# Fitting a nanobody to a DUF4123 domain

The target, a DUF4123 domain-containing protein from Morganellaceae, poses a problem of mixed chemistry. Its site puts aromatic and aliphatic side chains beside charges of both signs and exposed backbone. A binder has to cover the greasy parts while giving the polar groups partners to replace the water they lose.

Target sequence: MNISINWQQWLTTPDKPPVFFMLNSLAEPNPIGRFYKNDWVEQAFPLYSGTPMDHLLAQSPWLVQPRSGYLSVIGHLLDSKTLSDNSWGWAYRSEDLWTQQLNHWRSRQQVILQEKQVLLRSMDPRILSQLLPAMIISDWSAFLTPVSELMIDTSDPQIYSRPENCGQGGNERLFVLDSHLSYAWHHSDYALKGKAFVISSHLWENHGELAEKLNESEGRLVERIINWLKARLENGDNISNLTSEDYLQTFNEQYPTTESHDG

Starting nanobody: QVQLVESGGGLVQPGGSLRLSCVASGFTISDSVMNWFRQAPGKEREFVAGVISFIDDIYYADSVKGRFTVSRDDAKNTVYLQMNSLKPEDTGVYYCKRAALGPLPDLWGQGTQVTVSS

The two are predicted to dock like this:
Amino acid sequence: MNISINWQQWLTTPDKPPVFFMLNSLAEPNPIGRFYKNDWVEQAFPLYSGTPMDHLLAQSPWLVQPRSGYLSVIGHLLDSKTLSDNSWGWAYRSEDLWTQQLNHWRSRQQVILQEKQVLLRSMDPRILSQLLPAMIISDWSAFLTPVSELMIDTSDPQIYSRPENCGQGGNERLFVLDSHLSYAWHHSDYALKGKAFVISSHLWENHGELAEKLNESEGRLVERIINWLKARLENGDNISNLTSEDYLQTFNEQYPTTESHDG
Amino acid sequence: QVQLVESGGGLVQPGGSLRLSCVASGFTISDSVMNWFRQAPGKEREFVAGVISFIDDIYYADSVKGRFTVSRDDAKNTVYLQMNSLKPEDTGVYYCKRAALGPLPDLWGQGTQVTVSS
């Protein structure tokens, strides 16, 4: 029999390392305000403060240590889906000092993806949940350094535990989303939908009549673009720089004309 | 040195209004999380309203939502609590708090008495 552990049970498990929350300030309702409103905060800090992301403080993830006496009440709130936005964050257990964890997470906000330095919004469980199953021991060691156990809930709670032979991290270099992680991300429904939405929006803005025609034909425009992106990925292409104009080239191949002026 | 000073409390009839002020010294409220709490005699201290100043995220207890408003004057380093449609159950000592943030622990003011009585 498989019994799912819920938030209240996980948070109140005895004889476990302290709990910490990675909260997403962009979730609605804002979970940080909820924690302060209930006087649950022992320590808290916005990770972008004092980094190159300082200008984005309103979008910052927050590292929060709750007061231990409120873990059961917090669990009840989380199980009741009061934080209805499933991007609200996630939680983990750690034996590390607060300052060690804070310094670690601040160093992991920017990562290397396909040789470019990008901002990774790992506080969003919809992003992190796509990466966790593909992480190998060295990824855990370098990215999840302080984490002994992690609970994440996009639709159902999932628990991830630190591998037994996980070495110590402490790498001062930026974390590299290597090919196995970038593959997992780009093939995720979340990433593909986001990219397709951007391309679709550009088509509506710049080629409205064609976008309308494509959207009314067999299949929705966004779904057509998603399938195109999947085909490009299967062909080994880098989709990060693909544009609406690149999609129009495929459209011309699919619906050729005798003369293409606006291709 | 580092302190919070509340003022503006008093005696008011049901349905009346009061405006509380919380003046901060030794730190900047625009970089802080500022909360209002209250405590009635024989009861535990309870949350009233708050703001994460640097992202302007304001939140209220359900019991005061729609009646109370938090605002700030950053030039005066002051947080306000406008209390309208006051009820006897709003009676208590109102405290201003700088909530824990980074290395800084909670900081409480001394409180100001609000009494709602006919």

All structures and binding effects here are computed; none has been measured. Residues are numbered sequentially along each chain, with no antibody numbering scheme. Every substitution is in the binder, and each candidate is compared with the parent sequence, the best design up to that point.

## 1. V33->W + A100->L

Is V33->W + A100->L predicted to favour binding or disfavour it?

It strongly disfavours it, and no reliable complex emerges. In the parent sequence, V33 in CDR1 rests against target Y36, while A100 in CDR3 hydrogen-bonds to that tyrosine through its backbone. Two larger side chains may crowd this spot, though neither can be blamed alone.

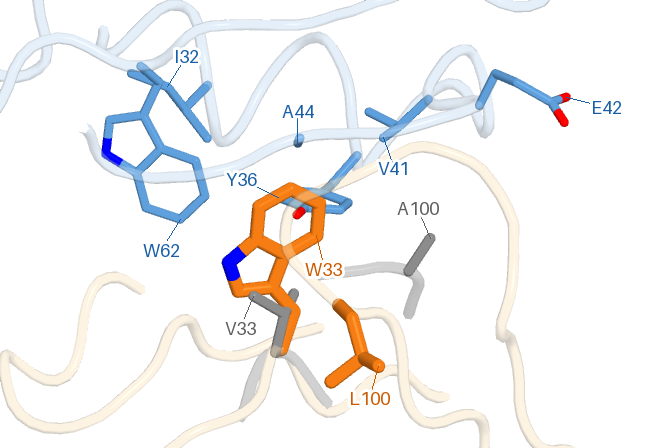
V33->W + A100->L laid onto the parent's pose near target Y36, A44 and W62, with old side chains gray, new ones orange and target residues blue. Only one of the repeated predictions is pictured each time, with dashes for its possible hydrogen bonds; the discussion ignores those that don't recur across predictions.

## 2. F54->I

How does F54->I look for binding?

Promising: predicted binding improves. In CDR2, F54 lies against target P46 and W62, whereas isoleucine meets L57 and W62. Neighbouring binder I55 gains target S25, I32 and W62, although binder D57 loses its hydrogen bond to target N30. The smaller, branched side chain seems to let the loop settle more closely. F54->I is carried forward.

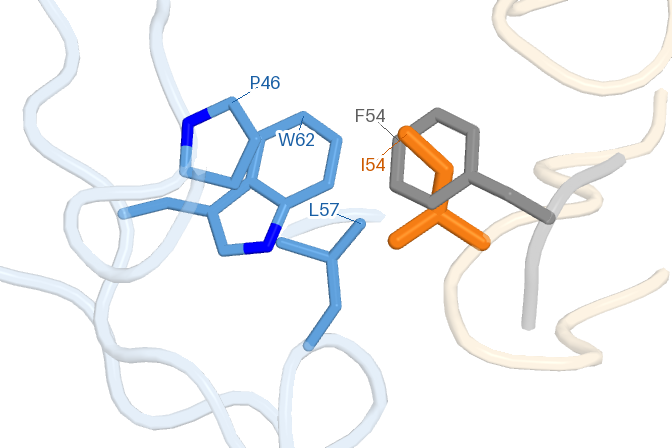
F54->I beside target P46, L57 and W62.

## 3. L101->R + D106->L

Would I regret ordering L101->R + D106->L?

Probably, since predicted binding gets much worse. Both sit in CDR3. L101 touches target A44 and W62, while arginine reaches P46 and W62, bringing a charge to a nonpolar patch. Leucine at 106 gives up the aspartate's salt bridge to target R67 and finds no lasting partner. Either could be costly, and new polar contacts from binder D57 and D62 do not compensate.

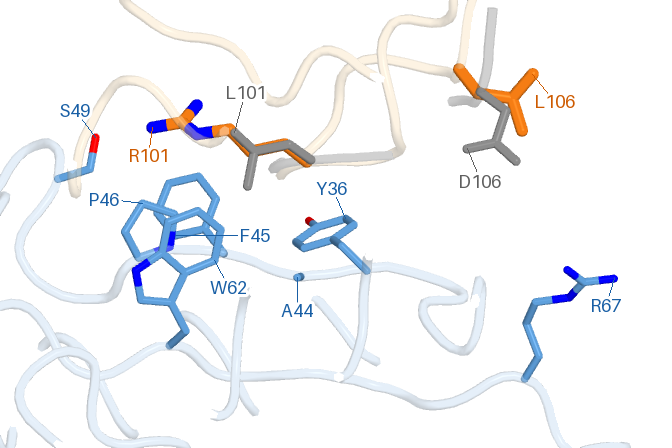
L101->R + D106->L with target A44, P46, W62 and R67.

## 4. K97->Y

For binding, is the K97->Y variant an upgrade or a downgrade?

A large predicted downgrade, with no dependable placement on the target. K97, at the base of CDR3, forms a salt bridge with target D39, despite lying near the like charge of target R67. Tyrosine cannot keep that pairing and adds a bulky ring, so the position probably needs lysine's charge, its slender shape or both.

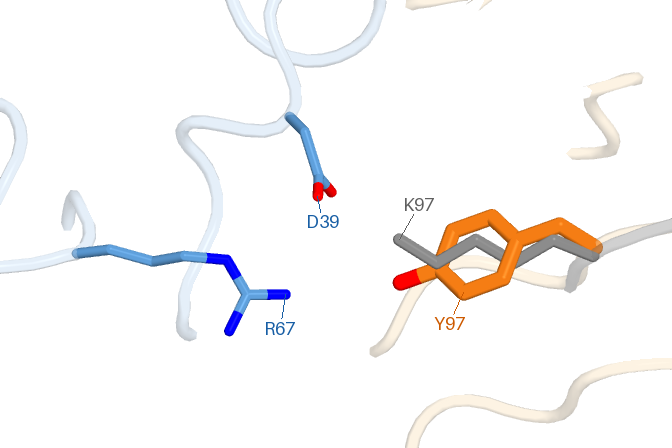
K97->Y laid onto the parent's pose near target D39 and R67.

## 5. V33->I + D106->S

What does V33->I + D106->S do to affinity?

Predicted affinity falls sharply. I33 keeps the valine's contact with target Y36 and adds W62, but S106 loses the salt bridge to target R67, and binder L101 slips off target A44. The lost charge pair is a plausible cause, although the extra bulk at 33 may also matter.

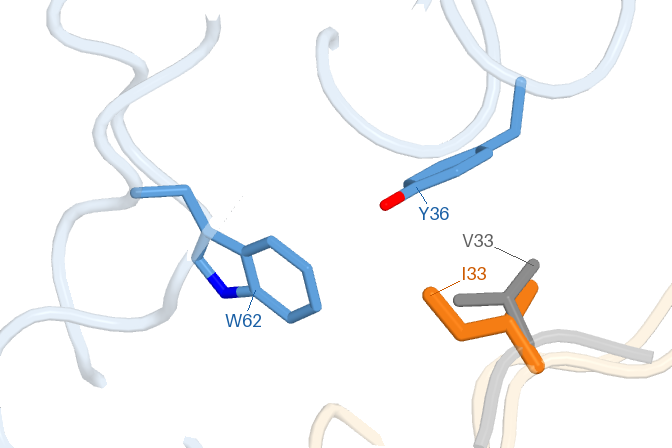
V33->I beside target Y36 and W62.

## 6. I54->F + I58->P

Does I54->F + I58->P help binding or hinder it?

It hinders it, by prediction. The restored phenylalanine trades target L57 for P46, binder I55 loses target S25 and I32, and binder I52 loses target Y36. This largely undoes the repacking seen in candidate 2. CDR2 position 58 has no persistent target contact as either residue, though proline could constrain the loop.

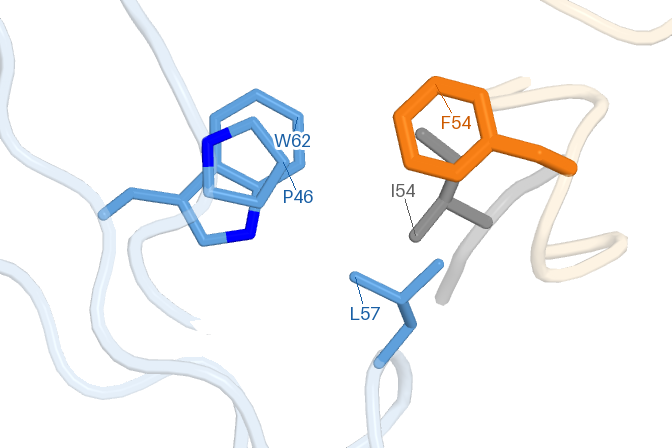
I54->F among target P46, L57 and W62.

## 7. I52->G + I55->R

What is the outlook for binding with I52->G + I55->R?

Very poor: predicted binding deteriorates greatly, and no convincing pose remains. In the parent's CDR2, I52 contacts target I32, Y36 and W62, and I55 contacts S25, I32, A58 and W62. Glycine removes one hydrophobic side chain and arginine makes the other charged, which together probably dismantles this cluster.

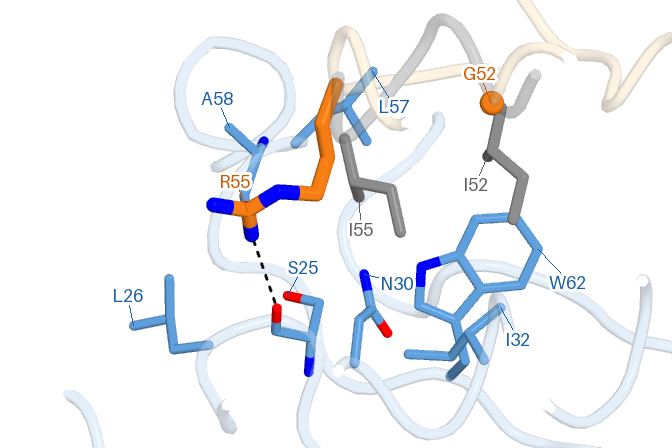
I52->G + I55->R near target S25, I32, A58 and W62.

## 8. I55->L + G102->S

Is I55->L + G102->S an order I'd regret?

No, it is expected to improve binding. L55 keeps target S25, A58 and W62 but lets go of I32. In CDR3, S102 retains the glycine's backbone-to-backbone hydrogen bond with target A44, adds contact with F45 and W98, and hydrogen-bonds to W98. Binder I54 also reaches target P46, and binder D57 regains its bond to target N30. Serine's small polar side chain is an appealing explanation, but the credit cannot be divided. Both substitutions are carried forward.

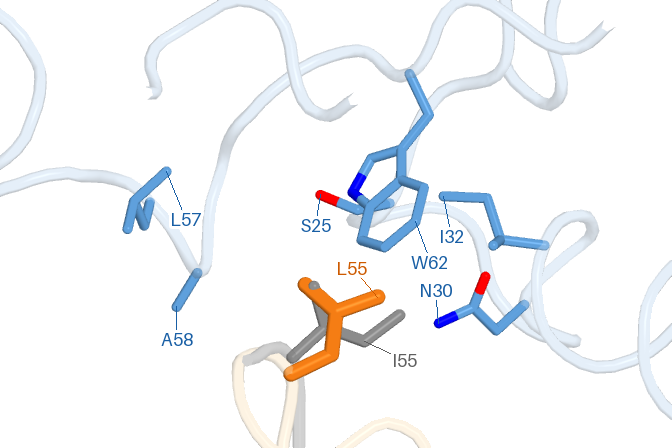
I55->L beside target S25, I32, A58 and W62.

## 9. D57->Y + A99->M

Is the D57->Y + A99->M variant a step up or a step down?

A step up in predicted binding. In CDR2, Y57 exchanges the aspartate's hydrogen bond to target N30 for a broader contact over N30 and G33, where glycine leaves room for a ring. In CDR3, M99 keeps the alanine's contact with target Y36 and extends to D39. Binder N35 gains a hydrogen bond to the backbone of target Y36, while binder F37 loses target D39. The pair probably covers the target helix more fully, and both join the parent sequence.

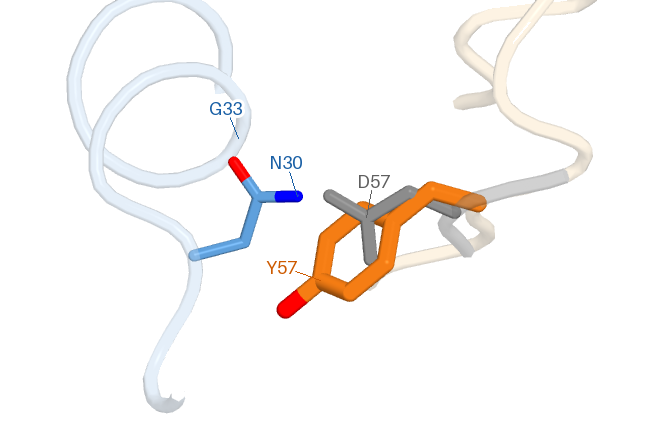
D57->Y against target N30 and G33.

## 10. I54->W + D106->Q

How does affinity respond to I54->W + D106->Q?

Computed affinity decreases. W54 keeps target L57 and W62 but loses P46. Binder L55 loses target S25 and W62, and binder I52 loses target Y36, suggesting that a large ring again displaces its neighbours. Neutral Q106 also forfeits the salt bridge to target R67, so there are two possible causes.

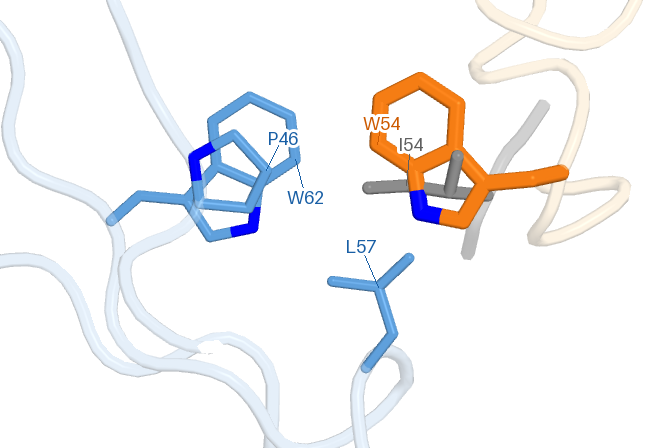
I54->W beside target P46, L57 and W62.

## 11. L55->T + S102->G

Do the predictions count L55->T + S102->G for binding or against it?

Against it. Of the leucine's partners, target S25, A58 and W62, the shorter threonine keeps only A58. G102 preserves the backbone bond to target A44 but has no side chain to touch or hydrogen-bond to W98. Both positions lose contact, and either may account for the decline.

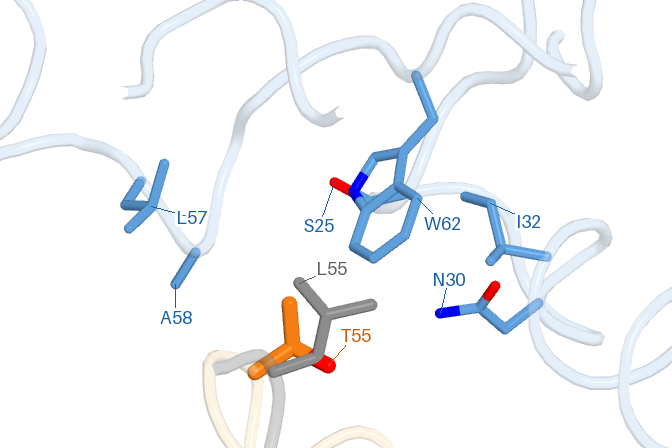
L55->T near target S25, A58 and W62.

## 12. L101->W

How does binding fare with L101->W?

Poorly; modelled binding weakens. Leucine sits against target A44 and W62, while tryptophan shifts to P46 and W62, as arginine does in candidate 3. As the only substitution, it suggests that hydrophobicity is not enough here and that leucine's compact shape fits better beside A44.

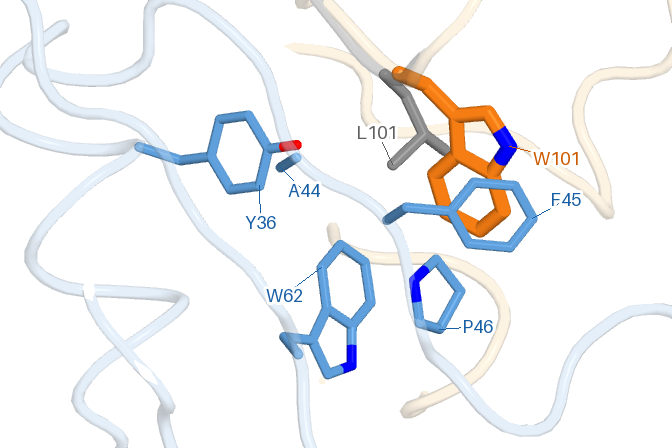
L101->W with target A44, P46 and W62.

## 13. I52->Y + L101->G

Would ordering I52->Y + L101->G be cause for regret?

Very likely: predicted binding is far worse, and the complex has no trustworthy arrangement. Tyrosine may be too large for the space I52 occupies among target I32, Y36 and W62. Glycine strips away the side chain with which L101 covers target A44 and W62. The two effects cannot be separated.

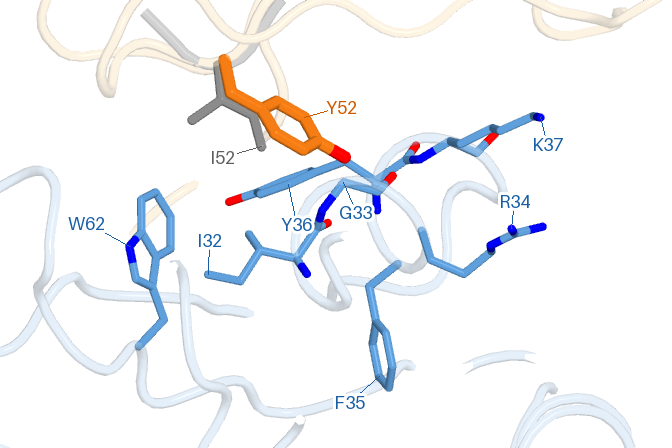
I52->Y laid onto the parent's pose near target I32, Y36 and W62.

## 14. L55->Q + Y59->H

Does L55->Q + Y59->H upgrade the binder or downgrade it?

It is a severe predicted downgrade, leaving the binding mode unresolved. Glutamine puts a polar amide where L55 meets target S25, A58 and W62. Histidine offers a smaller, more polar ring where Y59, also in CDR2, spans target G33, Y36 and K37. Lost nonpolar coverage at either position could be responsible.

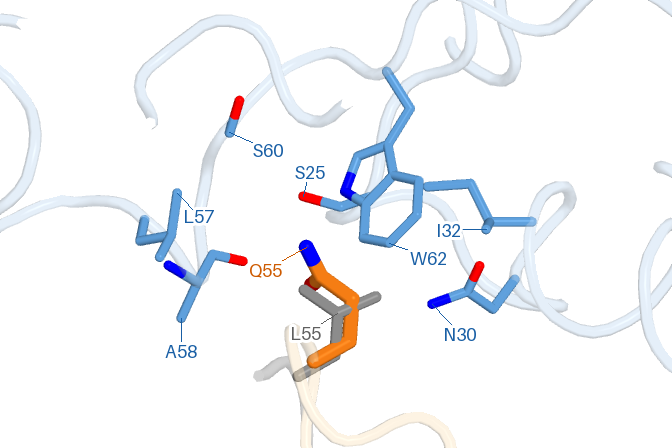
L55->Q laid onto the parent's pose near target S25, A58 and W62.

## What the target wants

The best design is candidate 9, which carries F54->I + I55->L + D57->Y + A99->M + G102->S. Its predicted binding is far better than the starting nanobody's, and its interface is modelled with confidence.

Final nanobody: QVQLVESGGGLVQPGGSLRLSCVASGFTISDSVMNWFRQAPGKEREFVAGVISILDYIYYADSVKGRFTVSRDDAKNTVYLQMNSLKPEDTGVYYCKRMALSPLPDLWGQGTQVTVSS

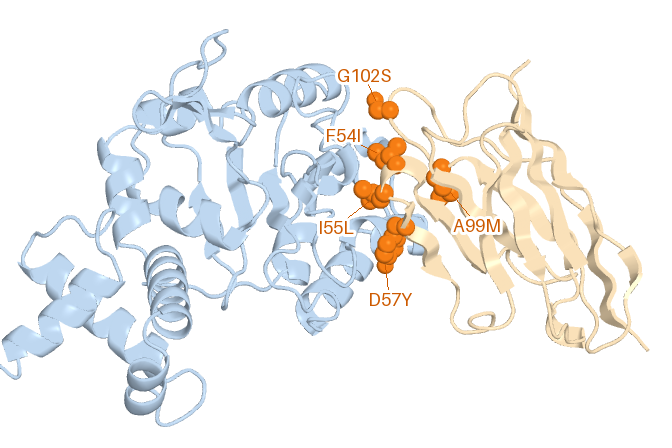
The final complex, with the target pale blue, the binder pale orange and side chains that differ from the start as orange spheres.

The predictions favour medium-sized aliphatic side chains around target W62, supplied by binder I52, I54, L55 and L101. Along the target helix bearing G33 and Y36, they favour binder Y57, Y59 and M99, with V33 and A100 left small. The preferred polar partners are binder K97 for target D39, binder D106 for target R67, and binder S102 for target W98 and the backbone of A44.

The best-supported things to avoid, each tested alone, are phenylalanine at binder position 54, tyrosine at 97 and tryptophan at 101. Paired substitutions also argue, less directly, against neutralising binder D106 or putting glycine, polar or charged residues into the cluster around target W62.